# Mutating an antibody Fv against ZapA

Our target was cell division protein ZapA: MAKDKRDKLKIRLTVYGKEFSVNTPREDEEYYRKAALLVTDLVNFYAERFNKHKEKDEIFLMTLIDVAFRFAKTAANTDAEPYKEVINMLSEEIEACLHETSDE

The starting Fv, numbered sequentially along each chain, was: VH: QVQLVQSGAEVKKPGSSVKVSCKASGGTIYRYLVSWVRQAPGQGLEWMGGIIPIYGITNYAQKFQGRVTITADESTSTAYMELSSLRSEDTAVYYCARSSSSRLLGPFGVWGKGTTVTVSS VL: QSVLTQPPSVSAAPGQKVTISCSGSSSNIEFNFVSWYQQLPGTAPKLLIYDDNKRPSGIPDRFSGSKSGTSATLGITGLQTGDEADYYCGTVFWFGGPSAVFGGGTKLTVL

The predicted pose of the binder on its target:
């Protein structure tokens, strides 16, 4: 059997008082721990403010939408970043070439 | 206990940029909301934007979107605010403020002393 | 965009009581914690009240906060000349990211 090039760990995460086990490459452990912390922070944020107006499952859905919205927005904007840098560089090069050519 | 030490006063020309630093002493900024709040002479407090360094999450007030960049350096416990395309109405005292608790969004319990930025032609 | 409305000034004699109002909306006051800040002349703001009605350590109990609906109120009893300052209400909230807004400020004069 071909060896997985990434060693994996079983880690426990606590998310709003609930424990979960995941298997993860060592290099991804930090991302899982930050995600658990962020979700817990957001659930606490919404619960503190809306516990008298919203049911618990609604508070969880608000947290899910918040995270999903951030992911969707980040994915759309990240694809444009390298393009903008390249366009700026090409624009500067084209302007330089035009100045040299016009001197002719 | 925690102190926010800001960089010194700046005098700038219109069209230029300014970058103000805010270093935490006796504590950290890593898991706290750090915000930048400005106050023009004789005016009120105006929130510009903030960062939560652990998550790399930033947000800016719409008025400053596109001109302000807020960053943080975890290794030095320092936040930065850069404001570009300066105009005379950007003359103000610029405060950094940190939330007083590790809740996601706590009150601004710790304030720097302010950095005066003067924009004149 | 959220706007918090405060009266531009209030005044009262030493020993008296004053209240400072802060009017907003459901998205900034009703569903978010309100904080109050005191700014003495020539100084940085200082947290005075948080979580609508709680005082940080070192703030005397003659300062109080309350909230009803979309309106918050700072109360100050036993006014002293040293209370002469600008007072700001503020909220920190989350709408796709951290956000905050301050009221326009109220100048308190102690006559």
């Amino acid at each position: 059997m071909a060896k997985d090039k990434r060693d994996k760990l079983k880690i426990r995460l606590t998310v709003y008082g609930k424990e979960f086990s995941v298997n993860t490459p060592r290099e991804d452990e930090e991302y899982y721990r930050k995600a658990a912390l962020l979700v817990t922070d957001l659930v606490n944020f919404y619960a503190e403010r809306f516990n008298k107006h919203k049911e618990k499952d609604e508070i969880f859905l608000m947290t899910l939408i918040d995270v999903a919205f951030r992911f969707a927005k980040t994915a759309a904007n990240t694809d444009a970043e390298p393009y903008k840098e390249v366009i700026n560089m090409l624009s500067e090069e084209i302007e330089a070439c035009l100045h040299e050519t016009s001197d002719e | 206990q925690v102190q926010l030490v800001q960089s010194g006063a700046e005098v700038k020309k219109p069209g230029s940029s300014v970058k103000v630093s805010c270093k935490a002493s006796g504590g950290t900024i890593y898991r706290y909301l750090v915000s930048w709040v400005r106050q023009a002479p004789g005016q009120g407090l105006e929130w510009m934007g903030g960062i939560i360094p652990i998550y790399g999450i930033t947000n800016y007030a719409q008025k400053f979107q596109g001109r302000v960049t807020i960053t943080a350096d975890e290794s030095t416990s320092t936040a930065y605010m850069e404001l570009s395309s300066l105009r005379s109405e950007d003359t103000a005292v610029y405060y950094c403020a940190r939330s007083s608790s590790s809740r996601l969004l706590g009150p601004f319990g710790v304030w720097g002393k302010g950095t005066t930025v003067t924009v004149s032609s | 965009q959220s706007v918090l409305t405060q009266p531009p000034s209030v005044s009262a004699a030493p020993g008296q009581k004053v209240t400072i109002s802060c009017s907003g909306s459901s998205s900034n006051i009703e569903f978010n914690f309100v904080s109050w800040y005191q700014q003495l002349p020539g100084t940085a703001p200082k947290l005075l009240i948080y979580d609508d009605n709680k005082r940080p350590s070192g703030i005397p109990d003659r300062f109080s906060g309350s909230k009803s609906g979309t309106s918050a109120t700072l109360g100050i009893t036993g006014l002293q000349t040293g209370d002469e300052a600008d007072y700001y209400c503020g909220t920190v909230f989350w709408f796709g990211g951290p956000s905050a807004v301050f009221g326009g400020g109220t100048k308190l004069t102690v006559l």

The structures and binding effects that follow were all computed, and none was measured.

## The heavy chain's first two loops

We began with heavy Tyr55Ser, which scored far below the starting design. In CDR-H2, the tyrosine had rested against target Leu37 and Leu38 while hydrogen-bonding to Asp41 and the Leu38 backbone. With serine, the complex could not be placed reliably. Presumably so short a side chain could do neither job.

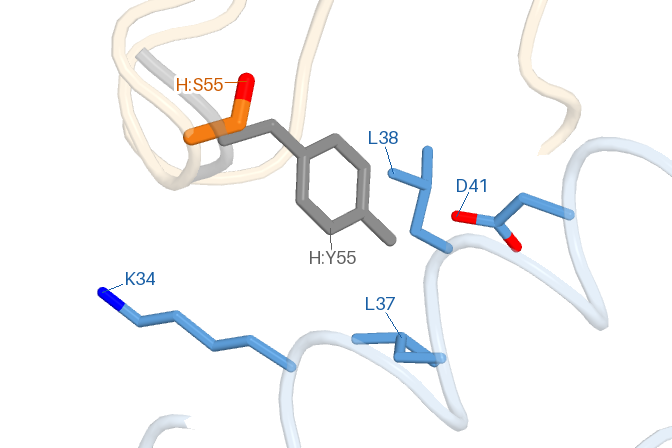
Heavy Tyr55Ser overlaid on the earlier pose near target Leu37, Leu38 and Asp41, with the old side chain gray, the new one orange and target residues blue. Throughout, dashed lines are the polar contacts of just the one model drawn; the text counts only contacts that most of the models share.

Heavy Tyr30Ser, in CDR-H1, was predicted to be neutral. This tyrosine had only grazed target Lys34, and serine found no lasting partner, so there was apparently little to lose. We stayed with the starting design.

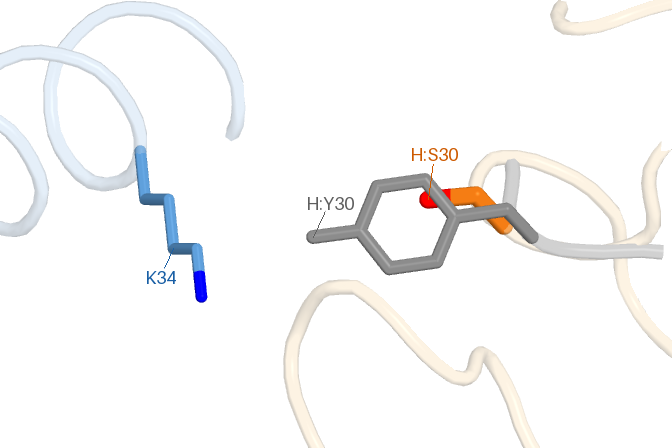
Heavy Tyr30Ser beside target Lys34.

## The light chain's aromatic residues

Light Phe93Trp, in CDR-L3, was predicted to bind more tightly. Where phenylalanine had just brushed target Phe45, tryptophan lay against Phe45, Arg49 and Phe50, suggesting that the larger ring spanned this patch better. Next door, light Trp94 gained a backbone hydrogen bond to target Tyr46 but stopped packing against Asp66. This became the best design so far.

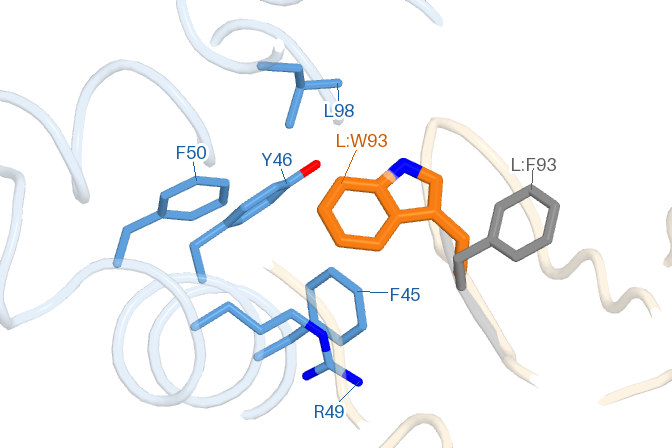
Light Phe93Trp near target Phe45, Arg49 and Phe50, with the old binder overlaid on the new pose.

With light Trp94Tyr, predicted affinity was higher again. Tyrosine kept the contacts with target Leu42, Phe45 and Tyr46, and traded a hydrogen bond to Asp66 for packing against it. Heavy Ile57 also reached target Leu38. Perhaps the smaller ring fitted better beside light Trp93. Both mutations were carried forward.

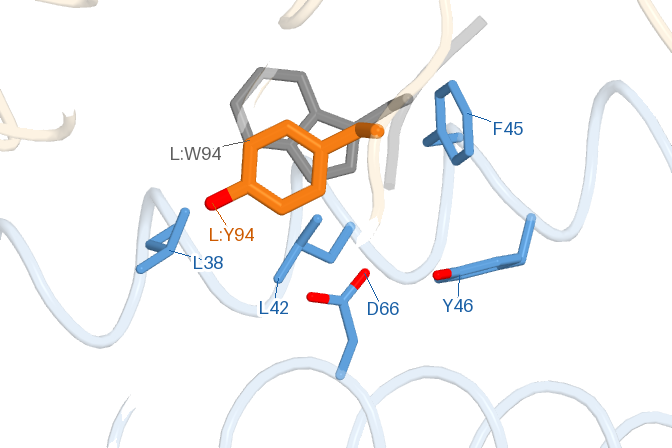
Light Trp94Tyr among target Leu42, Phe45, Tyr46 and Asp66.

Next, light Phe33Tyr with light Tyr94Trp scored far below the best design so far. In CDR-L1, light Tyr33 still met target Glu48 but lost Arg49, while light Trp94 regained its hydrogen bond to target Asp66 and lost its backbone bond to Tyr46. Several heavy-chain contacts went too. Undoing the previous gain probably contributed, but we could not divide the cost between the mutations.

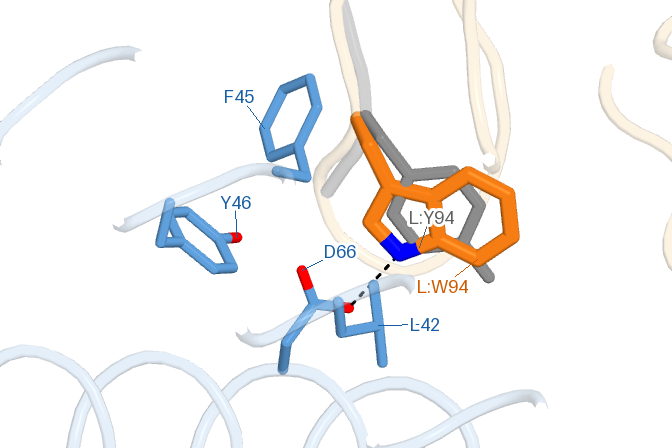
Light Tyr94Trp with target Leu42, Phe45, Tyr46 and Asp66.

Light Tyr94Ser plus light Phe95Leu was predicted to be highly damaging. Serine made hydrogen bonds to target Asp66 and Arg70 but gave up Leu42 and Tyr46. Leucine kept the old ring's contacts with target Asp66 and Phe69 but missed Ile65. The new polar bonds apparently could not make up for removing both rings.

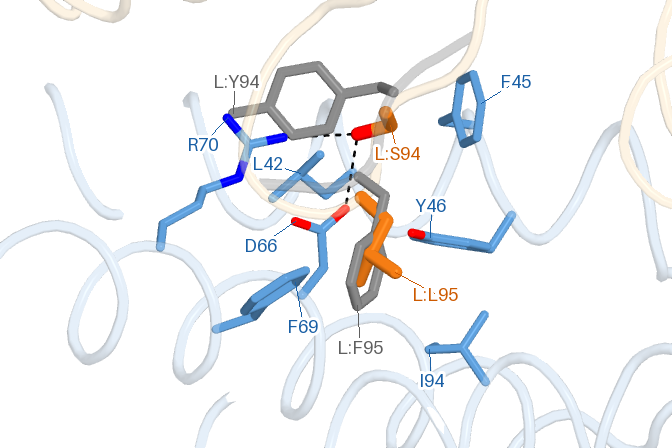
Light Tyr94Ser and Phe95Leu near target Phe45, Asp66, Phe69 and Arg70.

## Around target Lys34, Arg49 and Arg70

For heavy Ile54Gln together with light Phe33Glu, predicted affinity was much lower. The isoleucine had held target Lys34 through packing and a backbone hydrogen bond, whereas glutamine hardly reached it. The phenylalanine had covered target Glu48 and Arg49, and you might expect glutamate to pair with that arginine, but it only skimmed it. Either mutation could have driven the loss.

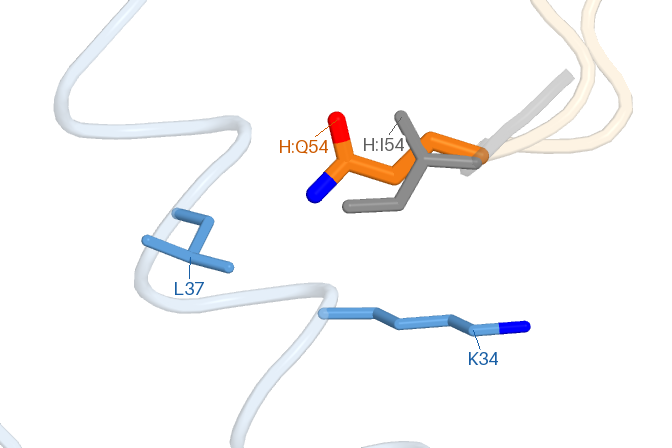
Heavy Ile54Gln beside target Lys34 and Leu37.

Heavy Leu105Asn, in CDR-H3, was predicted to bind more weakly. Asparagine preserved the contact with target Phe45 and added Arg49, but light Phe33 lost that same arginine, and backbone hydrogen bonds to target Lys34 and Tyr46 disappeared. A polar amide may have been a poor neighbor for the target's Phe45 ring.

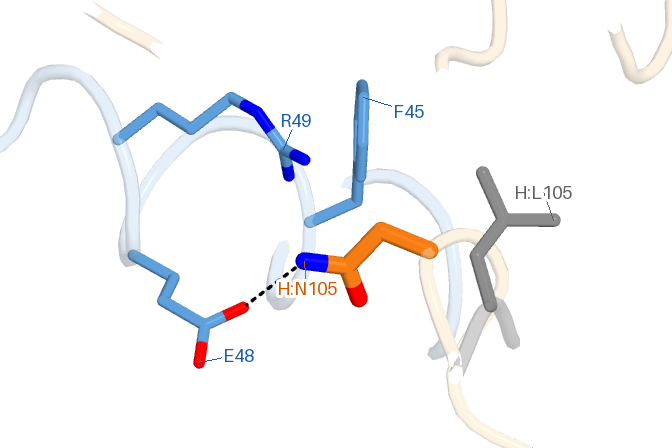
Heavy Leu105Asn near target Phe45, Glu48 and Arg49.

Light Val92Leu was predicted to be tolerated, without a gain, and was not kept. Both side chains made only glancing contact with target Arg49, so this CDR-L3 position seemed peripheral.

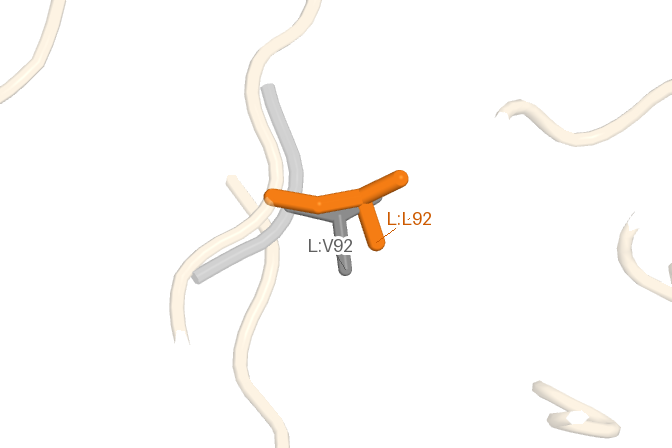
Light Val92Leu, with no target residue close enough to draw.

Heavy Thr58Arg combined with light Phe31Leu scored below the best design so far. Arginine lost the threonine's backbone hydrogen bond to target Arg70 and brought a like charge near it. Leucine retained target Phe50 but not His53, both of which the ring had covered. Each change offered a plausible cause, and neither was tested alone.

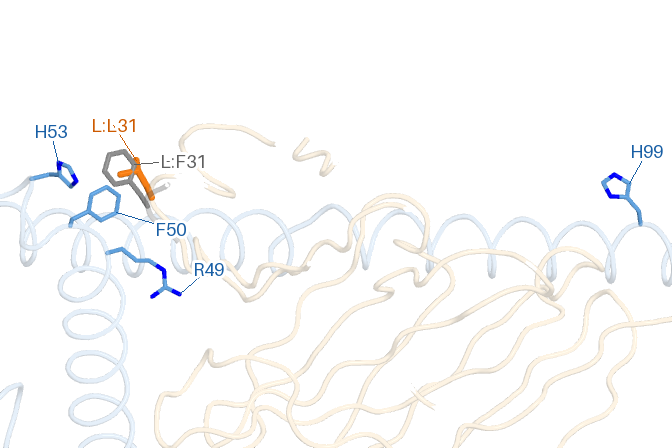
Light Phe31Leu near target Arg49, Phe50 and His53.

## Around target Asp41

Back in CDR-H2, heavy Tyr55Phe was predicted to be strongly deleterious. The ring still sat against target Leu37 and Leu38, but the hydrogen bonds to Asp41 and the Leu38 backbone were gone. Notice how clean this comparison was: only a hydroxyl had been removed, which pointed to those bonds as a major contribution.

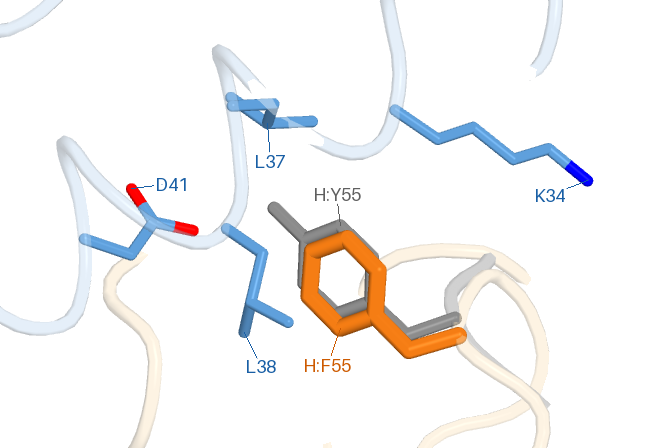
Heavy Tyr55Phe beside target Leu37, Leu38 and Asp41.

At the same position, heavy Tyr55Ile scored far below the best design so far. No dependable binding arrangement emerged, leaving no new contacts to inspect. Taken with serine and phenylalanine, it suggested that the site needed a hydroxyl held out at the end of a ring.

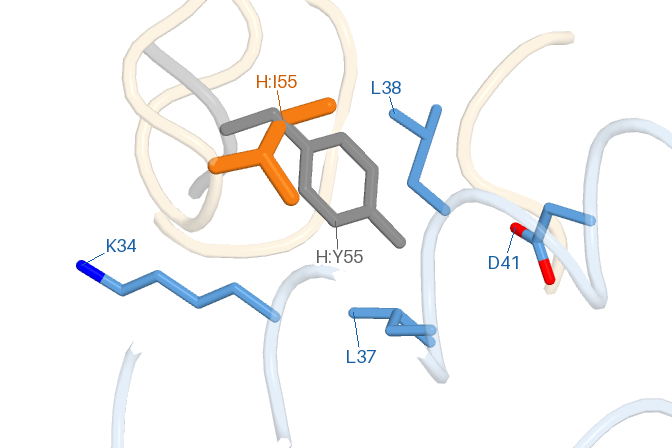
Heavy Tyr55Ile with target Lys34, Leu37, Leu38 and Asp41.

Heavy Leu104Arg, in CDR-H3, was predicted to bind far more weakly. Leucine had nestled against target Asp41 and Leu42. Arginine replaced that packing with a salt bridge to Asp41, and heavy Leu105 came away from target Phe45. The charge pair was apparently a poor exchange for nonpolar contact.

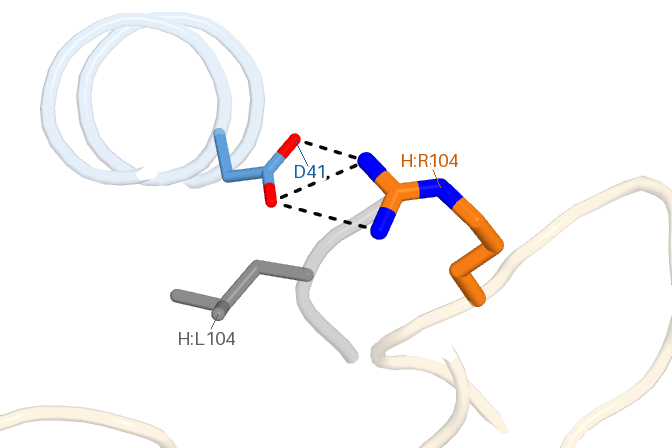
Heavy Leu104Arg beside target Asp41, with the old binder overlaid on the new pose.

## The third loops and their neighbors

With light Gly96Arg, predicted affinity was far lower. Glycine's backbone had hydrogen-bonded to target Asp66 and Arg70. Arginine kept the Asp66 bond and reached Phe69, but both it and heavy Thr58 lost their bonds to target Arg70. The loop may have needed glycine's small size or flexibility.

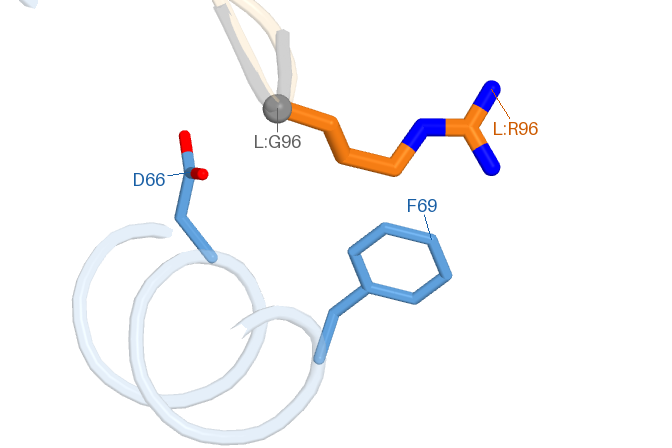
Light Gly96Arg near target Asp66 and Phe69, with the old binder overlaid on the new pose.

Heavy Leu104Phe with heavy Leu105Met was predicted to be advantageous. Phenylalanine kept leucine's contacts with target Asp41 and Leu42 and extended to Phe45, while methionine stayed against Phe45 as its predecessor had. Heavy Arg31 also recovered a salt bridge to target Asp41. Fuller nonpolar coverage was a likely explanation, although the credit belonged to the pair, which gave us a new best design so far.

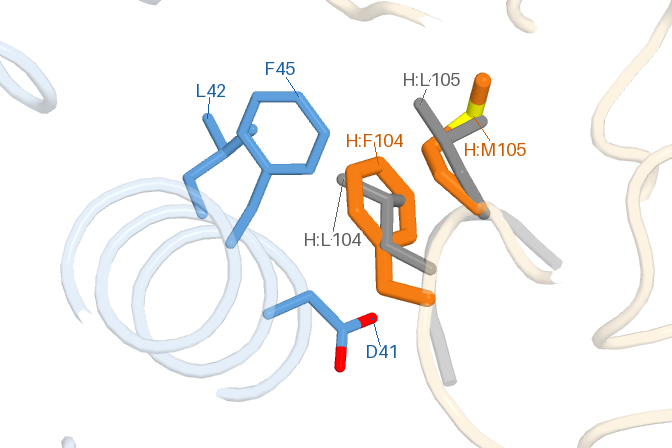
Heavy Leu104Phe and Leu105Met with target Asp41, Leu42 and Phe45.

Heavy Thr58Tyr plus light Phe95Tyr scored far below that design. Heavy Tyr58 preserved the backbone hydrogen bond to target Arg70, but light Tyr95 lost target Ile65 and Asp66, keeping only Phe69. Its added hydroxyl may have displaced the ring, though the heavy-chain mutation could also have contributed.

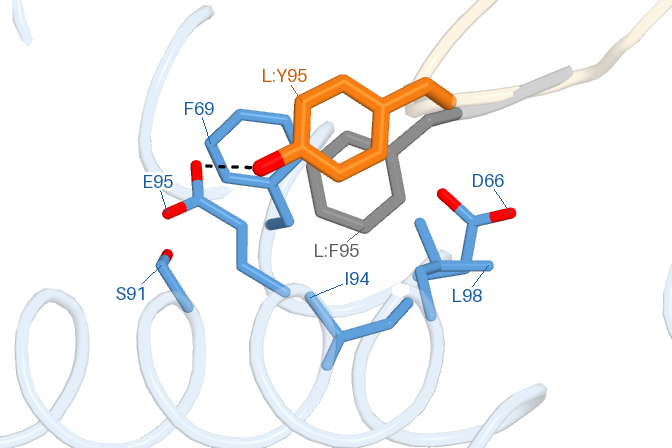
Light Phe95Tyr near target Asp66 and Phe69, with the old binder overlaid on the new pose.

Light Phe33Ser with light Tyr94Trp was predicted to be severely damaging. Serine gave up the packing against target Glu48 and Arg49. Tryptophan again exchanged packing against target Asp66 for a hydrogen bond, and both heavy Phe104 and light Trp93 lost target Phe45. Together, the mutations seemed to loosen the aromatic cluster.

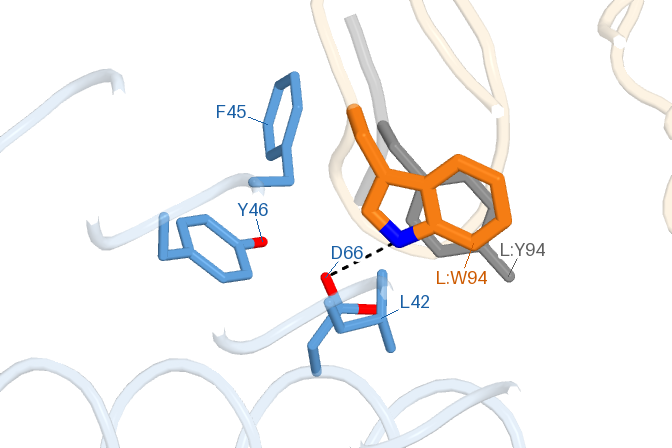
Light Tyr94Trp among target Leu42, Phe45, Tyr46 and Asp66.

## The whole interface

The overall best design carried light Phe93Trp and Trp94Tyr with heavy Leu104Phe and Leu105Met. It scored far above the start, and its interface was predicted with confidence.

Its sequence was: VH: QVQLVQSGAEVKKPGSSVKVSCKASGGTIYRYLVSWVRQAPGQGLEWMGGIIPIYGITNYAQKFQGRVTITADESTSTAYMELSSLRSEDTAVYYCARSSSSRFMGPFGVWGKGTTVTVSS VL: QSVLTQPPSVSAAPGQKVTISCSGSSSNIEFNFVSWYQQLPGTAPKLLIYDDNKRPSGIPDRFSGSKSGTSATLGITGLQTGDEADYYCGTVWYFGGPSAVFGGGTKLTVL

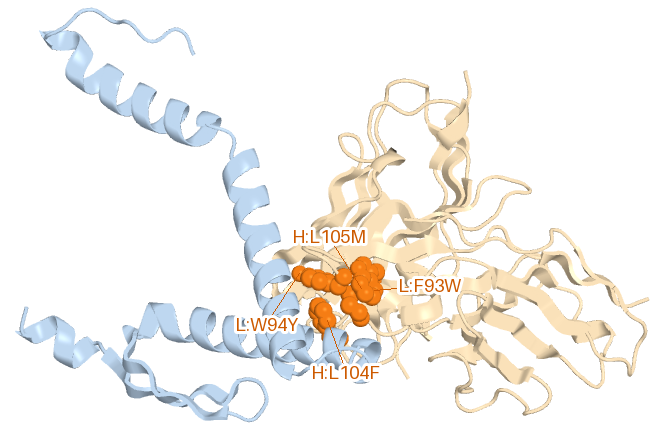
The final complex, with the target pale blue, the binder pale orange and side chains that differ from the start as orange spheres.

So what did ZapA want from a binder? The predictions favored aromatic and nonpolar side chains around target Leu42 and Phe45: tryptophan at light 93, tyrosine at light 94, and phenylalanine paired with methionine at heavy 104 and 105. They strongly favored tyrosine at heavy 55, with its hydroxyl reaching target Asp41, and glycine at light 96, with its backbone meeting target Asp66 and Arg70. Less certainly, since the evidence came from paired mutations, they supported keeping phenylalanine at light 31, 33 and 95, along with heavy Ile54 and Thr58.

Heavy 30 and light 92 each tolerated the one replacement tried. The changes to avoid, by these predictions, were removing the heavy Tyr55 hydroxyl, putting a bulky side chain at light 96, and placing polar or charged groups at heavy 104 or 105, even when they offered a new contact or a salt bridge.